The target is a DUF1508 domain-containing protein.

Target sequence: MAGRFEILRDNNDGYKFRLTAADGTVVAESPTFKHLEGVVAGINAVRENAATGLIVDRSATARKAA

Starting nanobody binder, numbered sequentially along the chain: QVQLQESGGGLVQAGGSLRLSCTTSGLTSRIILLSWFRQAPGEEREFVGAILTSSGDTDYADSVKGRFTISRDNAKNTFYLQMNSLKTEDTAVYYCAASVDDWSGGNRIPTYWGQGTQVTVSS

Predicted starting complex, target first:
Amino acid sequence: MAGRFEILRDNNDGYKFRLTAADGTVVAESPTFKHLEGVVAGINAVRENAATGLIVDRSATARKAA
Amino acid sequence: QVQLQESGGGLVQAGGSLRLSCTTSGLTSRIILLSWFRQAPGEEREFVGAILTSSGDTDYADSVKGRFTISRDNAKNTFYLQMNSLKTEDTAVYYCAASVDDWSGGNRIPTYWGQGTQVTVSS
């Protein structure tokens, strides 16, 4: 069983997608797009960046210094 | 690989109706989204509407909502744009497009485009 991108209608009159692993675990969720073309572009952005995206550690900057 | 061909464009008076057709061929069972776009001279290409092939759910740009309707005939590998209450600002070249979940195209969902059909709305 392969993982999948699931397209969902958002209650706020738009569309989003989820990325599920083969076991059904939701591993990522998109923002809401107004139109379906945005969903397809978003899936492509995930596909393009997943294999080559650098791992950047922002955990130290999450410290609340303000 | 999917090929698309638009037809049905032409000259129509404002307030009139026109039906565009888009015939698809090739790996049509792998199509996930069928879309219509339009482009007027000097402008960027504009989304018009789309239909999800799995559910038949339709999505329209605000500028055409209530006037344009997308439908499909799976037996003919054809989908349609019914354009009613046409306005002069609807004048454009209309393109159909198919987004195909084709694993042989690498990690991207390729989109295949027709060559376009001219719609001219006169006042």
């Amino acid at each position: 069983m392969a993982g999948r991108f699931e397209i969902l209608r958002d209650n706020n009159d738009g569309y989003k997608f989820r990325l599920t692993a083969a076991d059904g675990t939701v591993v990522a969720e998109s923002p809401t797009f107004k139109h379906l073309e945005g969903v397809v572009a978003g899936i492509n952005a995930v596909r393009e960046n997943a294999a080559t995206g650098l791992i950047v550690d922002r955990s130290a900057t999450a410290r609340k210094a303000a | 690989q999917v090929q698309l061909q638009e037809s049905g464009g032409g000259l129509v008076q404002a307030g009139g109706s026109l039906r565009l057709s888009c015939t698809t061929s090739g790996l049509t069972s792998r199509i996930i989204l069928l879309s219509w776009f339009r482009q007027a001279p000097g402008e960027e290409r504009e989304f018009v509407g789309a239909i999800l092939t799995s559910s038949g759910d339709t999505d329209y740009a605000d500028s055409v909502k209530g006037r344009f309707t997308i439908s499909r005939d799976n037996a003919k590998n054809t989908f349609y744009l019914q354009m009613n209450s046409l306005k002069t600002e609807d004048t454009a070249v209309y393109y159909c497009a198919a987004s195909v979940d084709d694993w042989s195209g690498g990690n991207r969902i390729p989109t295949y485009w027709g060559q376009g059909t001219q719609v001219t709305v006169s006042s």

All structures and changes in binding here come from computation, not measurement.

## Step 1: L33R+L52I

Binder L33, in CDR1, rests on target L36, and binder L52, in CDR2, rests on target I7 and L36. The L33R+L52I variant's predicted affinity for the target decreases sharply, so the starting sequence remains the working design. No reliable pose emerges. A charge beside this hydrophobic patch could be costly, but its effect cannot be separated from the altered branching at 52.

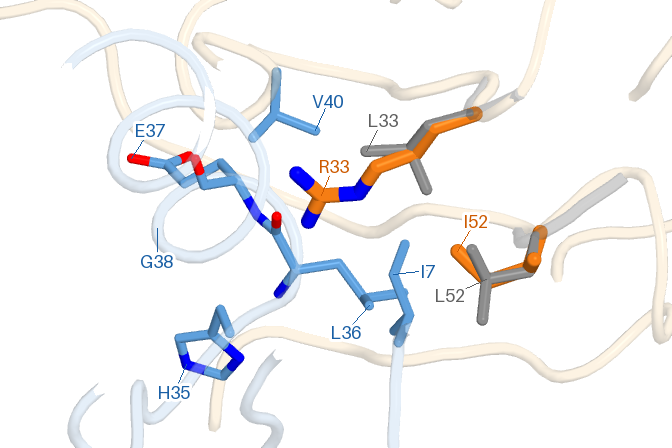
L33R+L52I laid onto the earlier pose, with old side chains gray, new ones orange and target residues, including I7, L36 and V40, blue. Dashes in these pictures mark polar contacts in a single prediction; the discussion ignores those that don't recur across predictions.

## Step 2: L52F

An aromatic ring replaces the binder leucine that sits against target I7 and L36. L52F is predicted to yield a looser binder and is dropped. The variant cannot be placed with confidence, so a poorer fit of the rigid ring is only a guess.

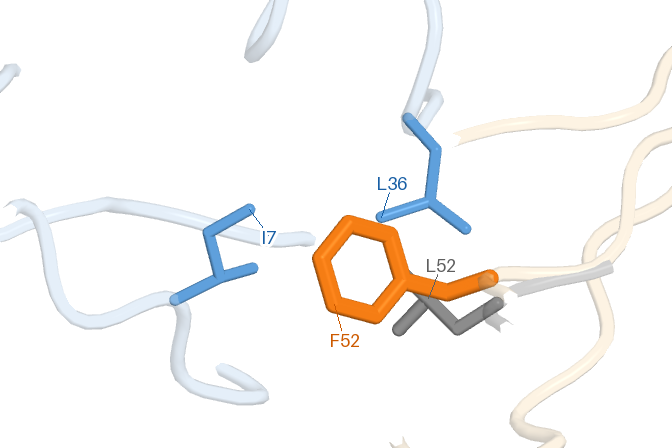
L52F beside target I7 and L36.

## Step 3: D57T

Binder D57, in CDR2, forms a salt bridge with target R9 and a hydrogen bond to target Y15, both on strands. What D57T does is boost predicted binding, and it enters the working design. T57 only grazes target R9, Y15 and L36, while binder L33 gains contact with target V40. The aspartate's bonds may not have repaid the cost of stripping water from its charge.

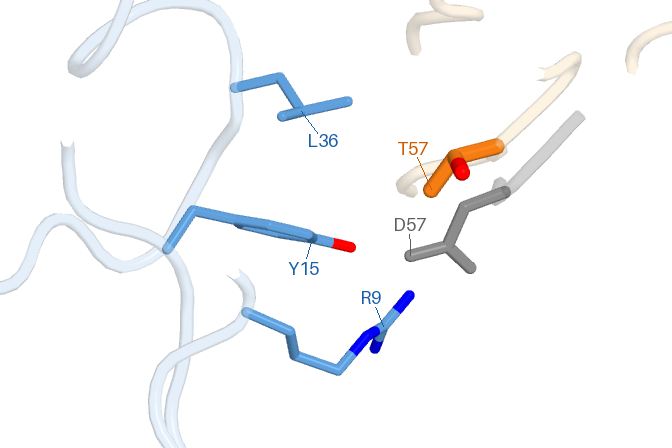
D57T with target R9, Y15 and L36.

## Step 4: L33M

Binder L33 now lies against L36 and V40 on the target helix. The computed effect of L33M on binding is about neutral, and leucine stays. Methionine touches the same two residues, which suggests that either hydrophobic side chain can cover this surface.

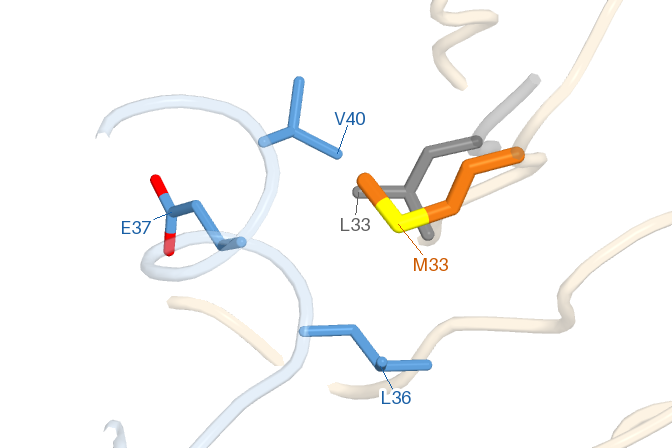
L33M near target L36, E37 and V40.

## Step 5: D59S+R108Y

Binder D59, in CDR2, nestles against target Y15, H35 and L36, hydrogen bonding to H35 and the L36 backbone. Binder R108, in CDR3, forms a salt bridge with target E48. Prediction: D59S+R108Y greatly weakens binding, and neither edit is kept.

S59 retains both hydrogen bonds but loses packing against H35. Y108 touches E48 without pairing charges, and the backbone of binder T58 gains a hydrogen bond to target Y15. Either lost charge could matter.

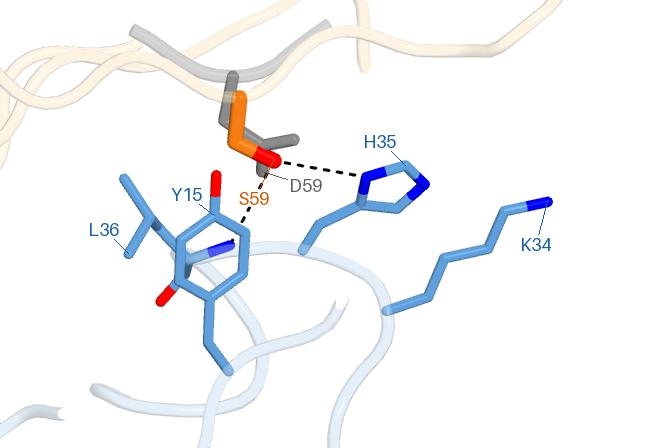
D59S among target Y15, K34, H35 and L36.

## Step 6: R30L+W103R

Binder R30, in CDR1, has no lasting target contact, and binder W103, in CDR3, just brushes target R47. The R30L+W103R variant's predicted affinity increases, and both edits join the working design. L30 makes no lasting contact either, while R103 puts a positive charge near R47, which would ordinarily repel it. The contacts do not explain the gain, and neither edit can be credited alone.

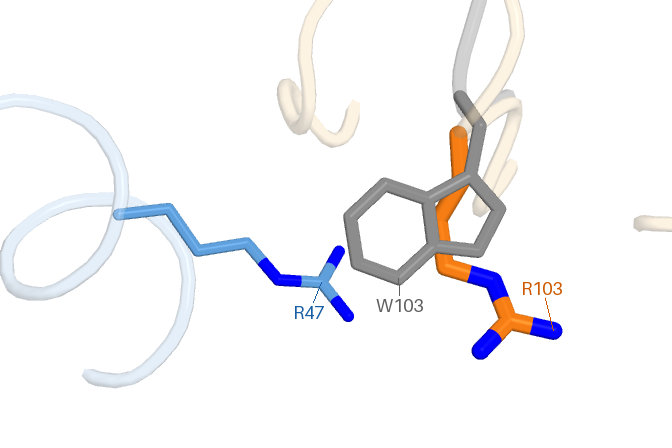
W103R next to target R47.

## Step 7: N107W

Binder N107, in CDR3, leans on target R47. N107W yields a binder predicted to be roughly equivalent to the working design, so asparagine stays. Tryptophan leans on the same arginine. Aromatic rings can stack favorably with arginine, but the larger surface seems to bring no net benefit here.

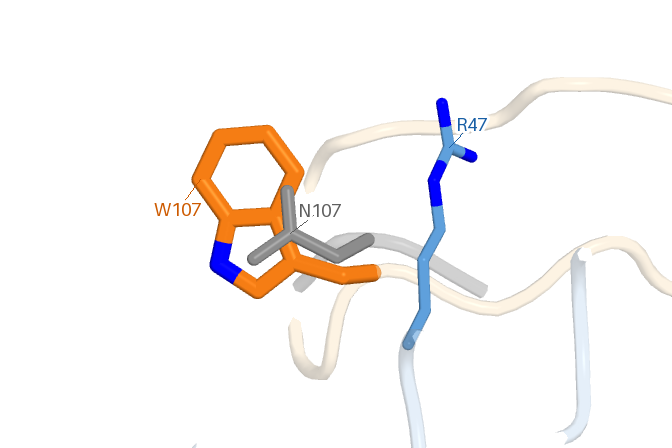
N107W beside target R47.

## Step 8: T58S+D101Q

Binder T58, in CDR2, lightly touches target Y15, and binder D101, in CDR3, forms a salt bridge with target R47. What T58S+D101Q does is cut predicted binding severely, and the pair is discarded.

S58 keeps the light touch. Q101 offers R47 only a neutral hydrogen bond, and binder R103 is no longer close to that arginine. The lost salt bridge is a plausible cause, though the edits are not tested separately.

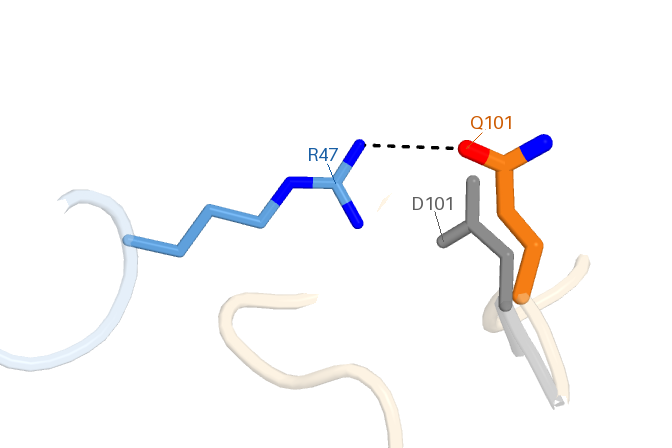
D101Q with target R47.

## Step 9: L52W+N107E

Binder L52 covers target I7 and L36, while binder N107 meets target R47. The modelled effect of L52W+N107E on binding is strongly negative, and the working design stands.

W52 keeps the leucine's partners and also reaches target V40, which binder I32 stops touching. E107 hardly meets R47 despite its opposite charge. The bulky ring may crowd the patch, although the glutamate could contribute too.

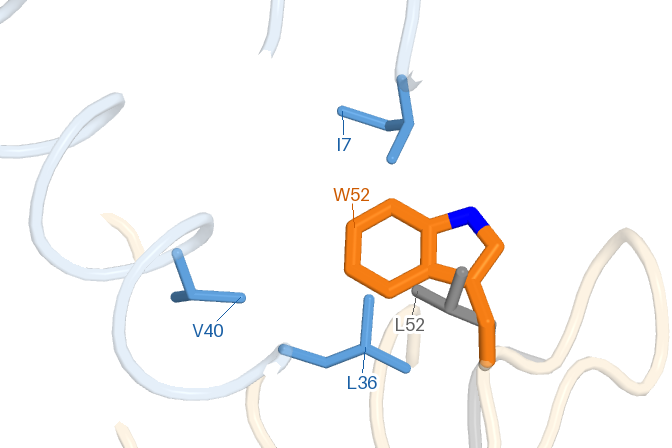
L52W with target I7, L36 and V40.

## Step 10: A50N+T57V

In the binder's CDR2, A50 has no stable target contact and T57 skims target Y15 and L36. Prediction: A50N+T57V weakens binding, so both are left out.

N50 presses against L36, V57 skims only Y15, and binder D59 loses its hydrogen bond to the L36 backbone. A polar amide against leucine, or removal of the threonine hydroxyl, may unsettle this region.

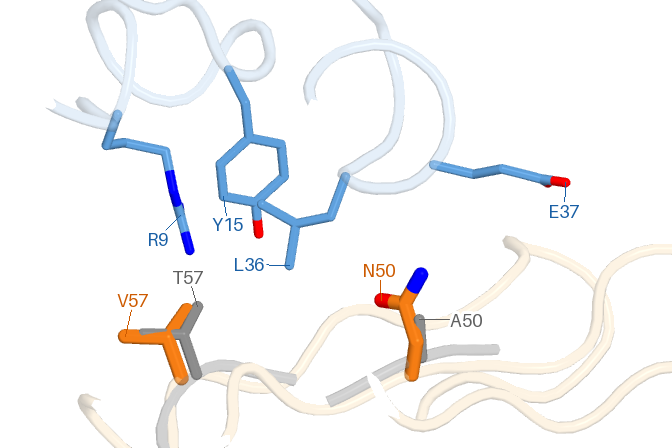
A50N+T57V near target R9, Y15, L36 and E37.

## Step 11: N107T+I109S

Binder N107 touches target R47. Binder I109, also in CDR3, lies along target helix residues V40, I43 and N44, with a hydrogen bond from its backbone to N44. The N107T+I109S variant's computed affinity decreases, and it is set aside.

T107 faintly contacts target N44 and E48, while S109 trades the isoleucine's contacts for target A41. Serine is probably too small and polar to cover this helix face, though the edit at 107 may share the blame.

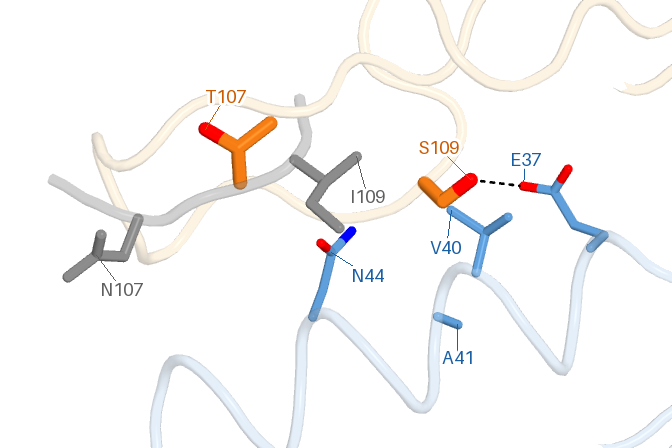
N107T+I109S with target E37, V40, A41 and N44, the old binder laid onto the new pose.

## Step 12: D59L+I109E

Binder D59 hydrogen bonds to target H35 and L36, and binder I109 covers target V40, I43 and N44. D59L+I109E is expected to yield a much looser binder and is not kept. There is no dependable pose to inspect. In principle, leucine cannot supply side-chain hydrogen bonds, and glutamate brings charge to a largely hydrophobic surface.

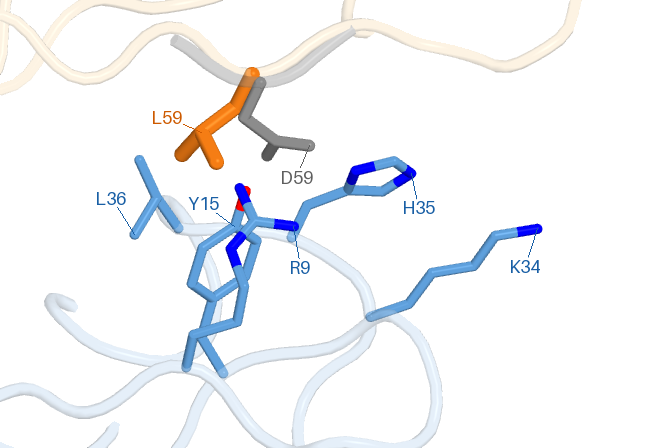
D59L laid onto the earlier pose, near target Y15, K34, H35 and L36.

## Step 13: I32V+T57L

Binder I32, in CDR1, contacts target V40, and binder T57 grazes target Y15 and L36. What I32V+T57L does is reduce predicted binding, leaving the working design unchanged. The shorter V32 loses steady contact, while L57 settles against Y15. Either the lost reach or the added bulk might be responsible, and closer packing on Y15 is not enough to give a gain.

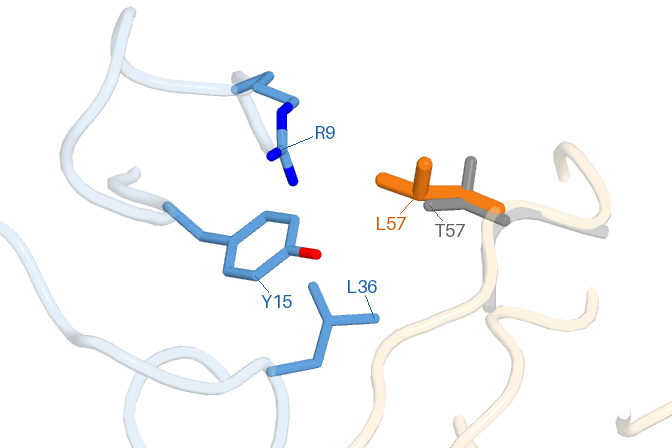
T57L beside target R9, Y15 and L36.

## Step 14: D59Y+I109T

Tyrosine replaces the binder aspartate bonded to target H35 and L36, and threonine replaces the isoleucine on target V40, I43 and N44. The predicted effect of D59Y+I109T on binding is strongly negative, and neither edit is adopted. No trustworthy pose results. The ring may be too large for the aspartate's site, and threonine keeps isoleucine's branching but has less hydrophobic surface.

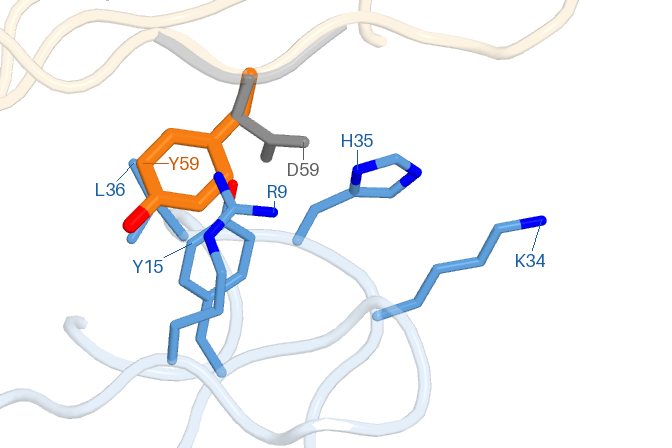
D59Y laid onto the earlier pose, with target Y15, K34, H35 and L36.

## Step 15: T28I+P110L

Neither binder T28, in CDR1, nor binder P110, in CDR3, touches the target consistently. Prediction: T28I+P110L strengthens binding, and both edits enter the working design.

The new residues also lack steady contacts, and binder I32 loses its contact with target V40, so the contacts leave the gain unexplained. Replacing proline next to I109 might let the loop settle differently, but neither edit is isolated.

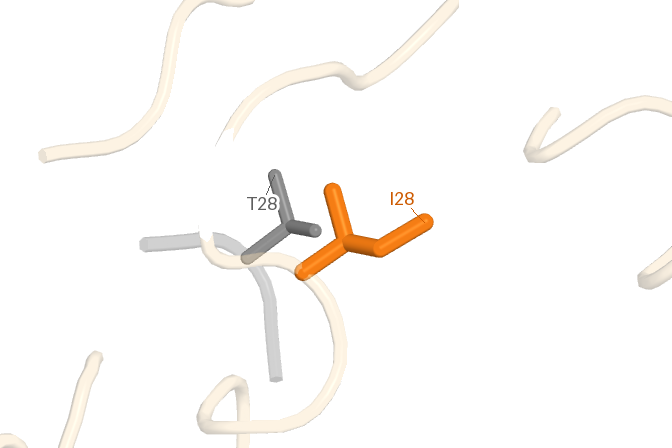
T28I, with no target residue close enough to be drawn.

## Step 16: L33V+N107G

Binder L33 rests on target L36 and V40, and binder N107 on target R47. The L33V+N107G variant's predicted affinity is roughly maintained, and the pair is not carried forward.

V33 only brushes V40, but binder S99 now packs against that residue, and the G107 backbone hydrogen bonds to R47. These new contacts may offset what the smaller residues give up.

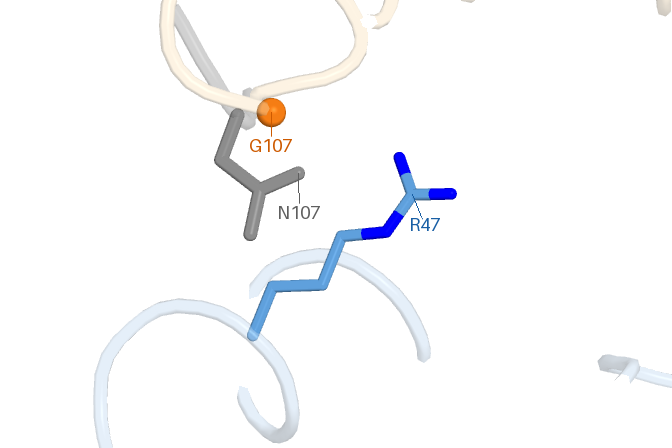
N107G next to target R47.

## Step 17: I109Y

Binder I109 spans target V40, I43 and N44, with its backbone bonded to N44. I109Y is predicted to yield a far looser binder, so isoleucine stays.

Y109 sits on target A41 and N44, losing V40, I43 and the hydrogen bond. Binder I32 and R108 gain packing on target V40 and E48 respectively, while binder T58 loses a backbone hydrogen bond to target Y15. The ring apparently cannot use the isoleucine's seat and shifts the wider interface.

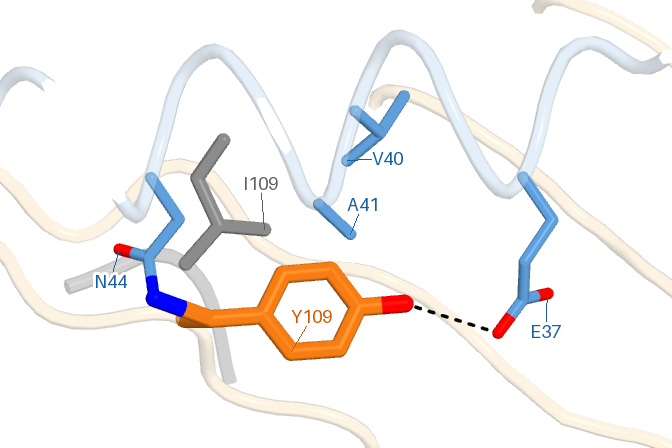
I109Y with target E37, V40, A41 and N44, the old binder laid onto the new pose.

## Step 18: L52M+D59S

Binder L52 touches target I7 and L36, and binder D59 engages target Y15, H35 and L36. What L52M+D59S does is greatly reduce modelled binding, and it is dropped.

M52 keeps both partners. S59 still bonds to the L36 backbone but loses H35 entirely. Binder I32 gains target V40, binder L33 and F47 gain target E37, and binder N107 leaves target R47. Both variants carrying D59S lose packing on H35, which hints that it matters, though each has a second edit.

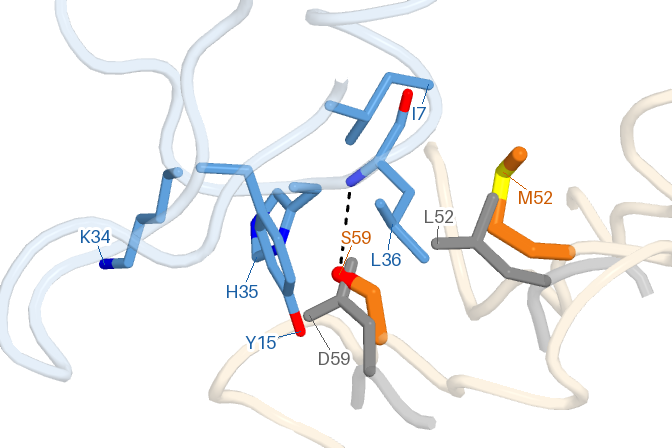
L52M+D59S among target I7, Y15, K34, H35 and L36.

## The resulting design

The best design overall carries T28I+R30L+D57T+W103R+P110L. It is predicted to bind far better than the start, with moderate confidence in the modelled interface.

Final sequence: QVQLQESGGGLVQAGGSLRLSCTTSGLISLIILLSWFRQAPGEEREFVGAILTSSGTTDYADSVKGRFTISRDNAKNTFYLQMNSLKTEDTAVYYCAASVDDRSGGNRILTYWGQGTQVTVSS

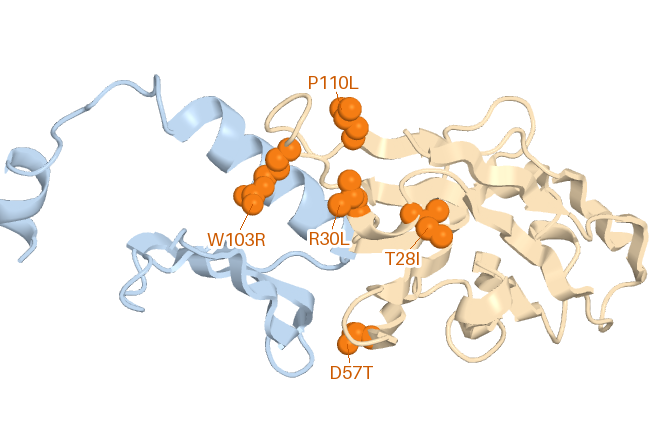
The whole final complex, with the target pale blue, the binder pale orange and side chains that differ from the start as orange spheres.

## What the predictions favor

The predictions favor medium-sized aliphatic side chains on the target's hydrophobic surfaces: binder L52 on target I7 and L36, and binder I109 on target V40 and I43, with its backbone bonded to N44. Binder position 33, on target L36 and V40, accepts leucine or methionine.

They also favor aspartate at binder 59, bonded to target H35 and the L36 backbone, and at binder 101, paired with target R47, although this evidence comes from paired edits. At binder 57, threonine is preferred to aspartate despite the lost salt bridge. Binder 107 tolerates tryptophan or, alongside L33V, glycine. The binder's framework residues F37, F47 and D62 meet target E37, H35 and K34 respectively, but are untested.

The predictions argue against aromatic rings at binder 52 and 109. Less directly, they discourage replacing D59 or D101, placing arginine at 33, or making 109 polar. They favor keeping R30L+W103R and T28I+P110L, although direct contacts explain neither gain.